Our target is a four-helix bundle protein. The site lies mostly along its helices, which offer acidic and basic side chains interspersed with small hydrophobic patches.

The target's sequence: MGNFNNRFGFENLEVYQLALDMTAEIYRVTAAFPKTEQYRLSDQICRAATSIALNIAEGRGRGTDKDFCRFLHNARGSLLEALAGLQIAVRLGFLEASAYEALNDHAGRLNAKINALISTLKQD

The starting binder, a nanobody: QVQLVESGGALVQPGGSLRLSCAASGFAVSEVSTRWYRQAPGKEREWVAGMYGKSGYKSYEDSVKGRFTISRDDARNTVYLQMNSLKPEDTAVYYCNVLLTKLYWGQGTQVTVSS

Backbone model:
């Protein structure tokens, strides 16, 4: 089952779980990039990926729906940043197009969940 | 040596059920995301269901929600797709995949739903 006891509210969010899983996938593919990129492009992509999950968790803890939405927008921005970095990796030949397509499908799922949550929060 | 082998595809009548298996080797299904896709004749391959990462979070394409269930058996290193209430539009070759450093696909298993 889950990796944690789910004691905190952000852990139960579908969007948080998808962000964690996408981050793991991104770390895995970037580990295969050239060694010279481990502190350059790989590092930038991984920082964007981790920021997705971190923004979701922080936003959930802020205590108002308005603040949560702000952090969800930041998470969406980080998602787009990670995708742009992965596209750069494809252009440079570090990442195969088919691998990017799989990550892009995951990102689409994550993006849809972020948008749905924002919409729900704005209705309140 | 990474390998995925799908099995369990068959010809079934509408309303029937099938269980597909994706036997994996060279990686642990418990540690990574695995996904089911399908491709109908003349169509592009489409995502059906995913089991994401170590947490095992499950997600489904809208048209299969409530009818299909993804699961995994970590001890057998196998991912399953239980398909219930099958419809003619479910007819396709079903593939599993995994993204490690690159994307790996199985060979596919044919599901045909017909009277």
């Amino acid at each position: 089952m889950g990796n944690f006891n789910n004691r905190f509210g952000f852990e139960n969010l579908e969007v948080y779980q998808l962000a964690l899983d996408m981050t793991a996938e991104i770390y895995r593919v970037t580990a295969a990039f050239p060694k010279t990129e481990q502190y350059r492009l790989s590092d930038q992509i991984c920082r964007a990926a981790t920021s997705i999950a971190l923004n979701i968790a922080e936003g959930r803890g802020r205590g108002t729906d308005k603040d949560f939405c702000r952090f969800l927008h930041n998470a969406r921005g980080s998602l787009l940043e990670a995708l742009a970095g992965l596209q750069i990796a494809v252009r440079l030949g570090f990442l195969e197009a088919s691998a990017y397509e799989a990550l892009n499908d995951h990102a689409g799922r994550l993006n849809a969940k972020i948008n749905a949550l924002i919409s729900t929060l704005k209705q309140d | 040596q990474v390998q995925l082998v799908e099995s369990g595809g068959a010809l079934v009548q509408p309303g029937g059920s099938l269980r597909l298996s994706c036997a994996a080797s060279g990686f642990a299904v418990s540690e990574v995301s695995t996904r089911w896709y399908r491709q109908a004749p003349g169509k592009e391959r489409e995502w059906v269901a995913g089991m994401y990462g170590k947490s095992g979070y499950k997600s489904y394409e809208d048209s299969v929600k409530g009818r299909f269930t993804i699961s995994r058996d970590d001890a057998r290193n196998t991912v399953y797709l239980q398909m219930n209430s099958l419809k003619p539009e479910d007819t396709a070759v079903y593939y599993c995949n995994v993204l490690l450093t690159k994307l790996y696909w199985g060979q596919g298993t044919q599901v045909t739903v017909s009277s």

We number each chain sequentially, without an antibody numbering scheme. Every structure and outcome here comes from computation, and none has been checked at the bench.

At the start, the binder's CDR1 reaches the target's Glu25, Arg28 and His106. CDR2 lies against the stretch from Glu14 to Asp21, CDR3 covers a patch including Val29, Ala99 and Ala102, and the framework meets Asp105 and Arg109. Each candidate is made from, and compared with, the best design so far: the incumbent.

## Candidate 1

With Gly53 to Val and Leu99 to Tyr in place, the target is predicted to be engaged far worse than by the incumbent. In CDR3, Leu99 rests against the target's Glu25, Val29, Ala99 and Leu103, while Gly53 in CDR2 only grazes Asp21. Either larger side chain might crowd the interface, but the model cannot place this candidate reliably.

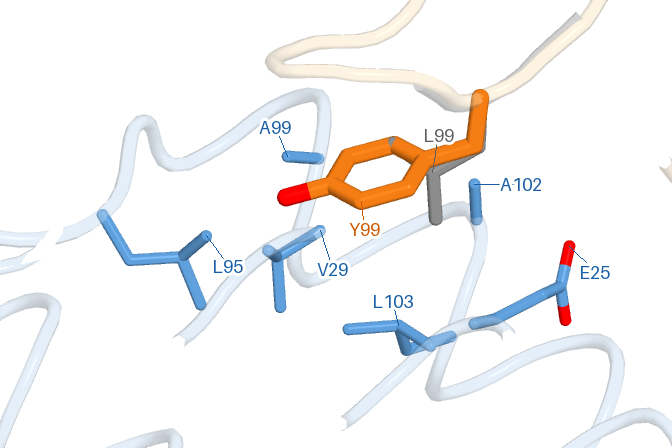
Leu99 to Tyr, overlaid on the earlier pose near the target's Glu25, Val29, Ala99 and Leu103, with the old side chain gray, the new one orange and target residues blue. Each close-up shows one of several predicted models, with close polar atoms joined by dashes; a bond that most other predictions lack is treated as absent in the text.

## Candidate 2

The sequence containing Gly53 to Tyr, Ser59 to Thr and Leu100 to Gln is predicted to bind far more loosely. The original residues merely brush the target, at Asp21, Arg109, and Arg28 and Val29 respectively. No dependable pose emerges, and such light contacts explain little, although position 53 may lack room for a ring.

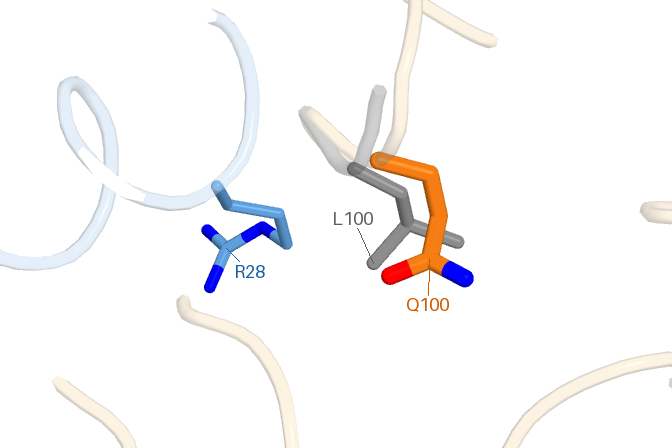
Leu100 to Gln beside the target's Arg28.

## Candidate 3

Ala28 to Thr, Val32 to Tyr and Gly53 to Ser: a probable improvement in predicted binding. In CDR1, Tyr32 lies against the target's Arg28 as valine did, and an aromatic ring can offer arginine a broader surface. Ser53 still just grazes Asp21, position 28 makes no lasting contact, and the binder's Arg35 now sits near the like-charged Arg109. We cannot apportion the credit, and we carry all three forward.

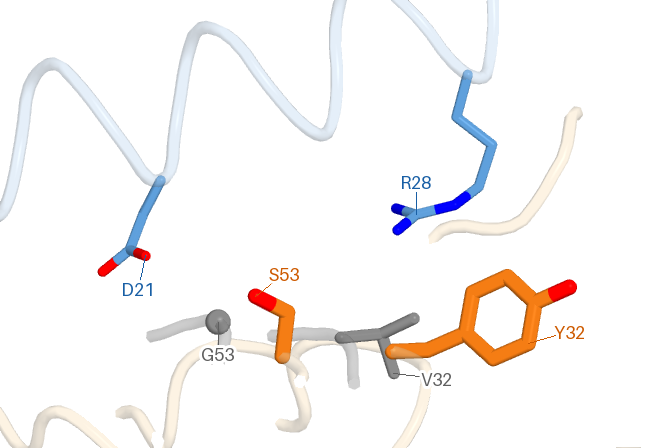
Val32 to Tyr and Gly53 to Ser with the target's Arg28 and Asp21.

## Candidate 4

As modelled, Arg35 to Asp, Tyr57 to Gly and Leu103 to Tyr make the binder far inferior to the incumbent. Its Arg35 forms a salt bridge with the target's Glu25, which aspartate would be expected to repel. Glycine removes the ring lying on Glu14 and Gln17, and tyrosine adds bulk against Ser98 and Ala102. Without a trustworthy pose, all three remain suspects.

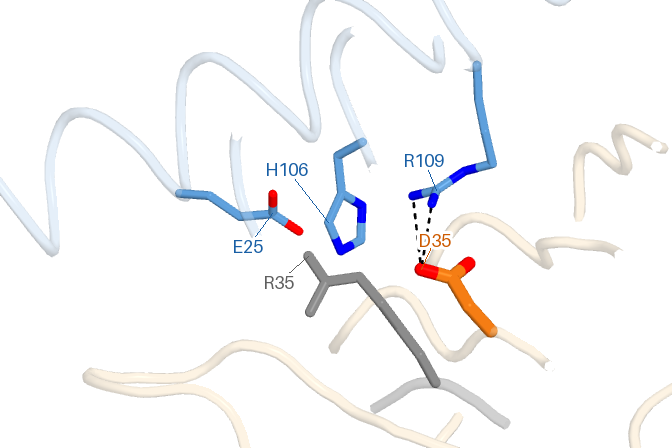
Arg35 to Asp among the target's Glu25, His106 and Arg109.

## Candidate 5

With Tyr32 to Lys, Ser59 to Asp and Lys102 to Glu, predicted engagement falls far below the incumbent's. The model finds no convincing placement, but notice the charges. Lysine would face the target's Arg28. Aspartate replaces a serine that now hydrogen-bonds to Glu14, and glutamate replaces a lysine resting on Glu96. Each could put like against like.

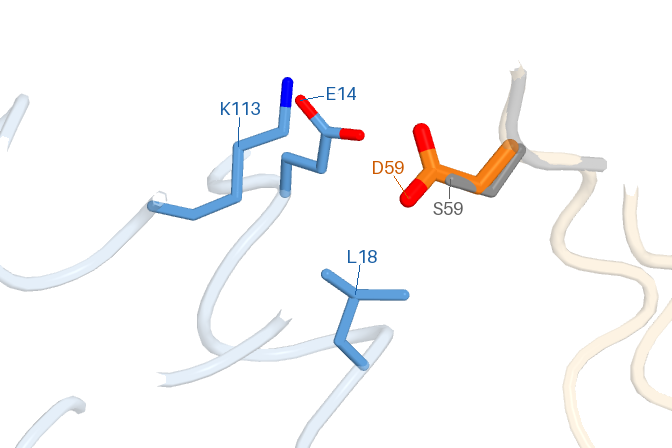
Ser59 to Asp, overlaid on the earlier pose near the target's Glu14, Leu18 and Lys113.

## Candidate 6

The sequence with Tyr52 to Lys and Thr101 to Glu is expected to hold the target far more loosely. In CDR2, Tyr52 covers the target's Leu18, Asp21 and His106, and in CDR3, Thr101 leans on Ala32. Charged side chains may substitute poorly at these partly nonpolar contacts, though the new pose is too uncertain to tell.

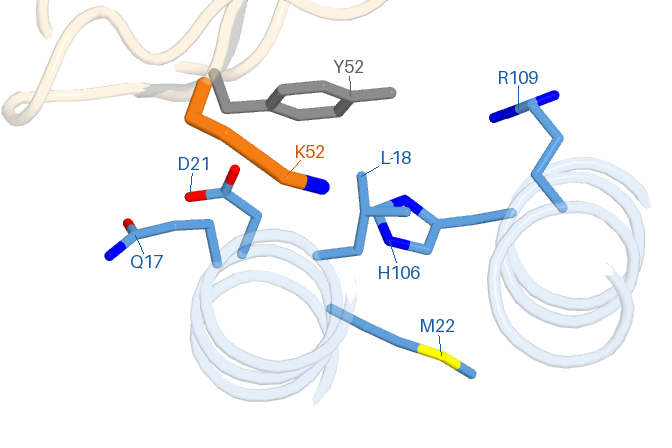
Tyr52 to Lys, overlaid on the earlier pose near the target's Leu18, Asp21 and His106.

## Candidate 7

Tyr32 to Asp, Arg35 to Lys and Lys102 to Tyr: a large probable impairment in modelled binding, with no reliable pose. Lysine keeps the charge that pairs with the target's Glu25, but lacks arginine's reach and flat hydrogen-bonding head. The ring on Arg28 and the lysine on Glu96 also go, so we cannot single out position 35.

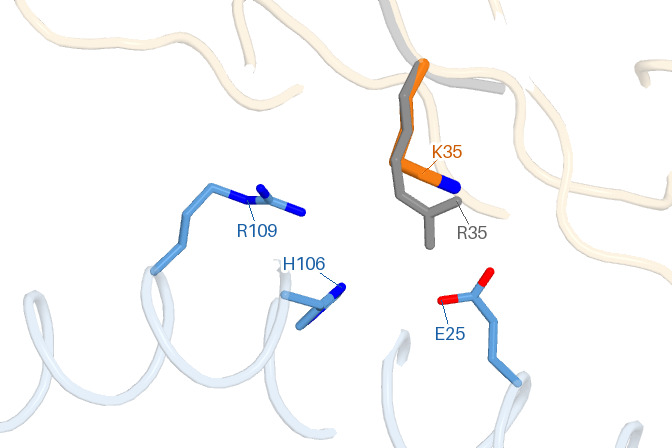
Arg35 to Lys, overlaid on the earlier pose near the target's Glu25, His106 and Arg109.

## Candidate 8

Tyr32 to Asp, on its own, is predicted to make the binder far inferior to the incumbent. The aspartate does form a salt bridge with the target's Arg28, where tyrosine supplied packing. Presumably an exposed ion pair, competing with water, is worth less here than the ring's surface. Complementary charge alone does not guarantee a gain.

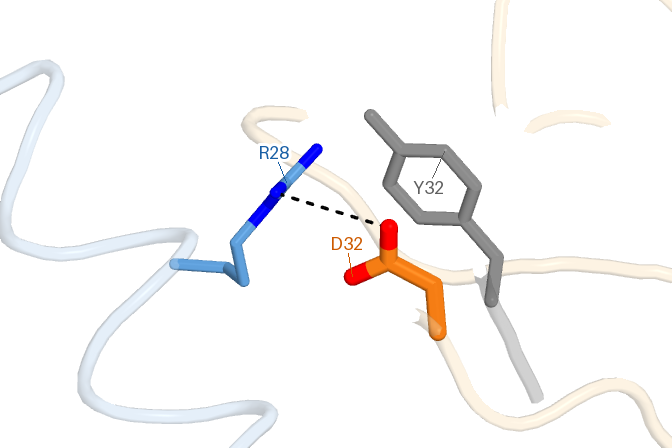
Tyr32 to Asp facing the target's Arg28.

## Candidate 9

With Thr34 to Val and Lys58 to Thr in place, the target is predicted to be engaged better than by the incumbent. Neither position, in CDR1 and CDR2 respectively, keeps steady contact with the target before or after, so direct contacts offer no explanation. These β-branched residues may help support the binding surface from within the fold. We keep both.

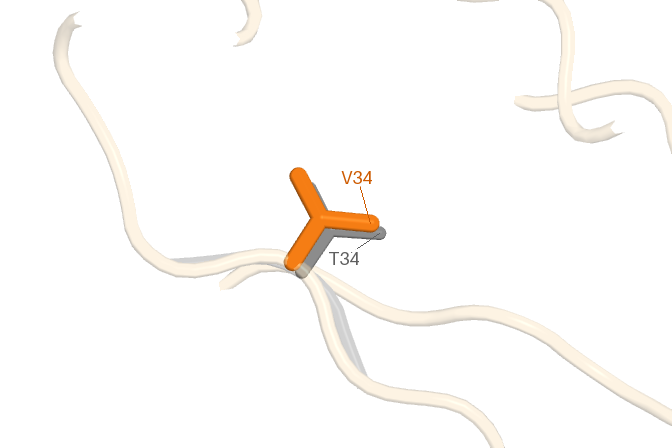
Thr34 to Val, with no target residue near enough to draw.

## Candidate 10

The sequence containing Tyr32 to Phe, Tyr57 to Trp and Leu100 to Trp binds far more loosely in the prediction. Phe32 still lies on the target's Arg28, and Trp57 on Glu14 and Gln17. Trp100 trades a glancing touch on Val29 for packing against Arg28. The contacts show no obvious defect, though lost hydroxyls or added bulk might matter.

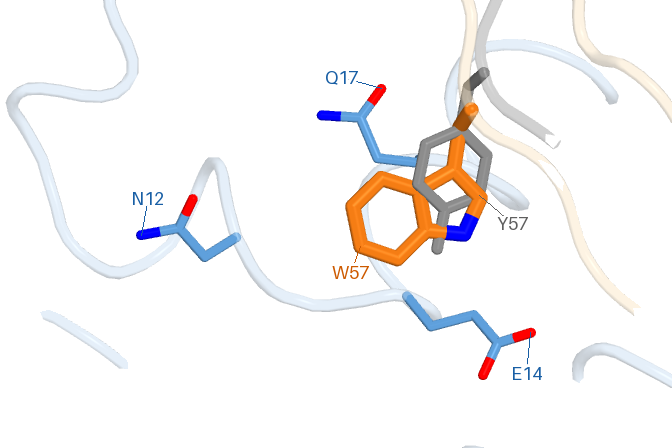
Tyr57 to Trp near the target's Asn12, Glu14 and Gln17.

## Candidate 11

Ser59 to Ala and Leu103 to Ile: a large probable impairment in predicted binding. Ala59 cannot make serine's hydrogen bond to the target's Glu14 and rests on Arg109 instead. Ile103 keeps Ser98 but exchanges Ala102 for Ala99.

The whole binder shifts and picks up contacts with Arg28, Ala102 and Asp105. However, the target's Asp21 loses the hydrogen bond from Ser33 and the salt bridge from Arg35 that it has in the incumbent, which may be the greater cost.

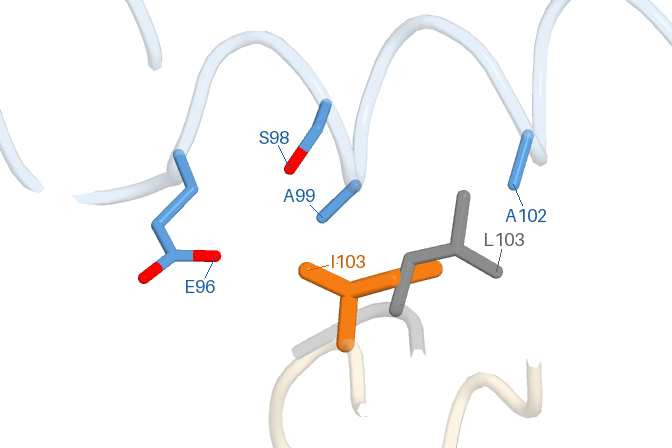
Leu103 to Ile against the target's Ser98, Ala99 and Ala102.

## Candidate 12

Tyr32 to Trp, Leu99 to Gln and Lys102 to Tyr leave the binder far inferior in predicted binding, and its placement is unresolved. Glutamine would bring a polar amide to the target's Val29, Ala99 and Leu103. Tyrosine gives up Lys102's current salt bridge with Glu96, and tryptophan enlarges the ring at Arg28. Any of these could contribute.

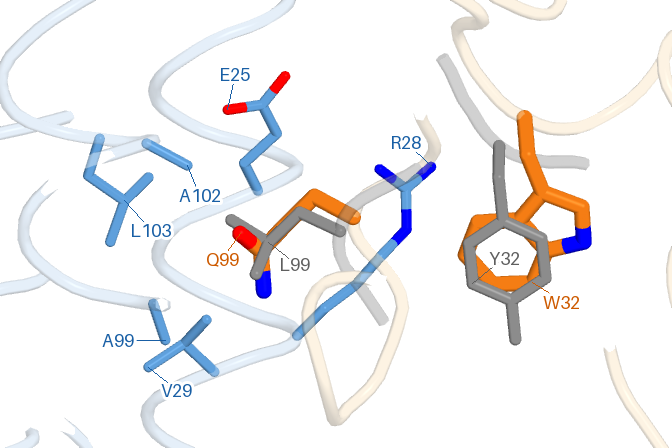
Leu99 to Gln and Tyr32 to Trp near the target's Arg28, Val29, Ala99 and Leu103.

## Candidate 13

With Ser33 to Lys, Arg35 to Asn and Leu100 to Lys, the model engages the target far worse. Lys33 turns serine's hydrogen bond with the target's Asp21 into a salt bridge and hydrogen-bonds to His106, though it approaches the like-charged Arg109. Asn35 keeps none of arginine's bonds to Asp21, Glu25 and His106, and Lys100 skims Val29 as leucine did.

The binder's Ser59 also releases Glu14, and its Leu99 leaves Glu25. The relocated positive charge seems to recover only part of arginine's network.

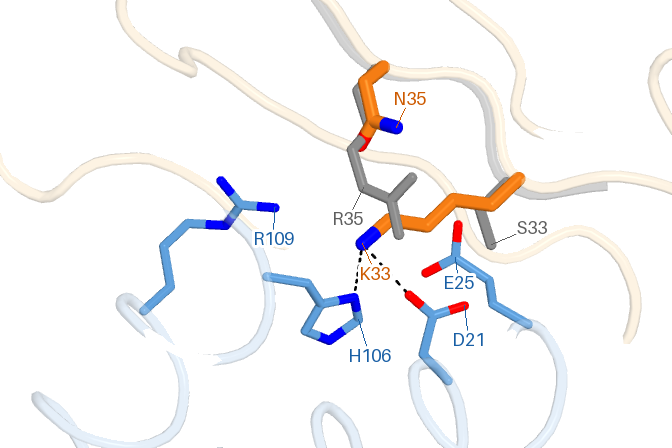
Ser33 to Lys and Arg35 to Asn with the target's Asp21, Glu25, His106 and Arg109.

## Candidate 14

The sequence containing Leu100 to Phe and Lys102 to Arg is predicted to bind far more loosely. Phe100 stays at the fringe of the target's Val29. Arg102 only brushes Glu96 and Ala99, where lysine packed against Glu96 and formed a salt bridge. Keeping the charge does not keep the geometry, although the phenylalanine may share the blame.

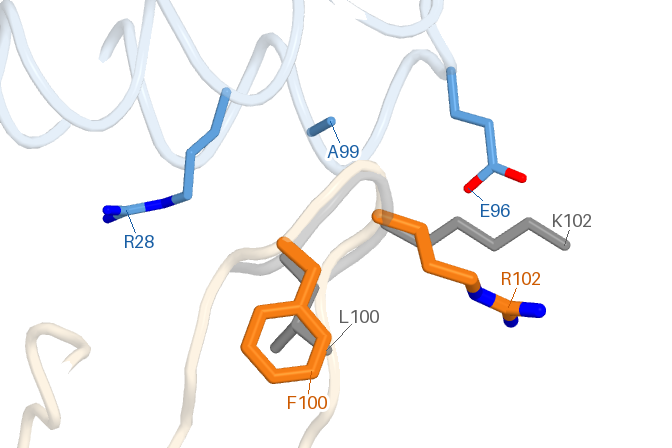
Lys102 to Arg and Leu100 to Phe near the target's Arg28, Glu96 and Ala99.

## Candidate 15

Leu103 to Pro: a probable improvement in predicted binding. Proline sits on the target's Ser98 and Ala102, as leucine did, and its compact ring may restrain CDR3 and let the binder settle differently.

The binder's Leu99 gains the target's Ala102, Arg35 packs against His106, and the framework's Tyr37 adds a hydrogen bond to Arg109. Packing on Val29, Ala32 and Glu96 is lost, so those contacts appear negotiable. We carry the proline forward.

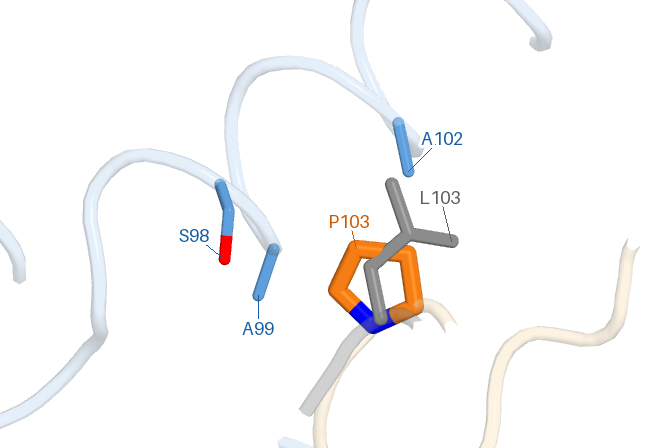
Leu103 to Pro beside the target's Ser98, Ala99 and Ala102.

## Candidate 16

Ser33 to Tyr, by itself, is expected to make the binder far inferior to the incumbent. Serine's hydrogen bond to the target's Asp21 gives way to a ring against Glu25 and His106, and the pose moves. Arg35 loses its hold on Asp21 and His106, bonding to the backbone of Ala102 instead. Ser53 picks up hydrogen bonds to Asp21, apparently without compensating. The ring seems to intrude on the space arginine needs.

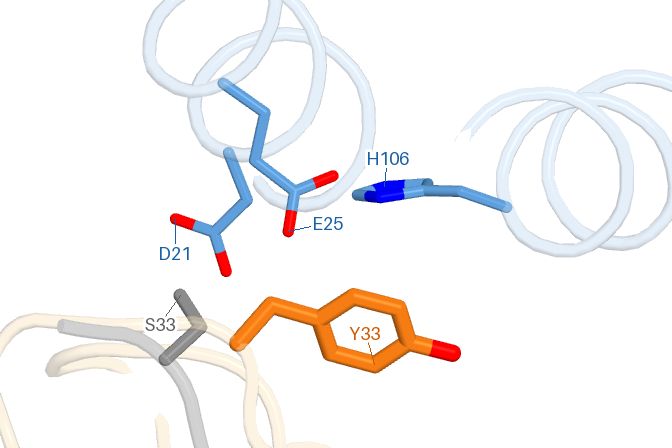
Ser33 to Tyr among the target's Asp21, Glu25 and His106.

## Candidate 17

With Ser53 to Arg, Leu99 to His and Pro103 to Val, predicted engagement is far worse, and no pose is convincing. Arginine adds bulk and charge where serine skims the target's Asp21 and Arg28. Histidine brings polarity to the patch around Ala99, Ala102 and Leu103, and valine removes proline's backbone restraint beside Ser98. We cannot separate these effects.

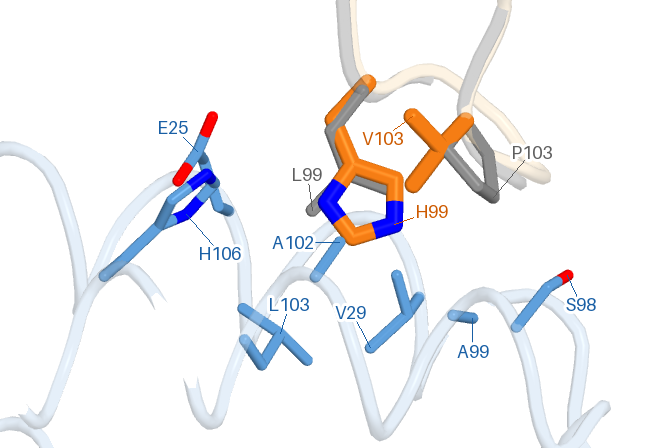
Leu99 to His and Pro103 to Val, overlaid on the earlier pose near the target's Ser98, Ala99, Ala102 and Leu103.

## Candidate 18

The sequence containing Tyr32 to Asp, Ser33 to Phe and Arg35 to Pro is modelled as binding far more loosely, without a dependable placement. It removes the ring on the target's Arg28 and the side chains that bond to Asp21, Glu25 and His106. Proline may also distort the strand at position 35.

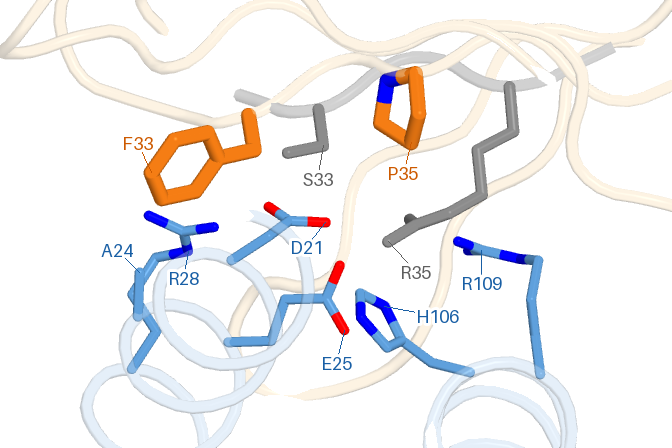
Arg35 to Pro and Ser33 to Phe near the target's Asp21, Glu25, Arg28 and His106.

## What this target wants

The best design overall is candidate 15, which combines Ala28 to Thr, Val32 to Tyr, Thr34 to Val, Gly53 to Ser, Lys58 to Thr and Leu103 to Pro. It is predicted to bind far better than the starting nanobody, with a confidently modelled interface.

Its sequence: QVQLVESGGALVQPGGSLRLSCAASGFTVSEYSVRWYRQAPGKEREWVAGMYSKSGYTSYEDSVKGRFTISRDDARNTVYLQMNSLKPEDTAVYYCNVLLTKPYWGQGTQVTVSS

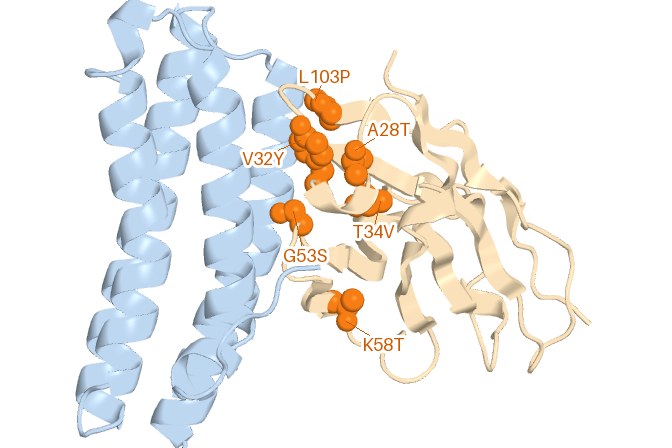
The final complex, with the target pale blue, the binder pale orange and side chains that differ from the start as orange spheres.

At the centre, the predictions favor the binder's Arg35 bridging the target's Asp21 and Glu25 and bonding to His106, with a small Ser33 alongside. They favor Tyr32 against Arg28, and in CDR3, a nonpolar Leu99 and compact Pro103 on the surface around the target's Ala102. The binder's Tyr52 and Tyr57 cover the helix from Glu14 to Asp21, while its Tyr37 and Trp47 attend to Asp105 and Arg109.

The clearest predicted warnings, from single replacements, are against trading the ring at 32 for an acid and putting a ring at 33. More tentatively, since these changes came in groups, the predictions favor keeping position 53 small, keeping polar groups out of 99, and avoiding any swap that costs Arg35 its partners.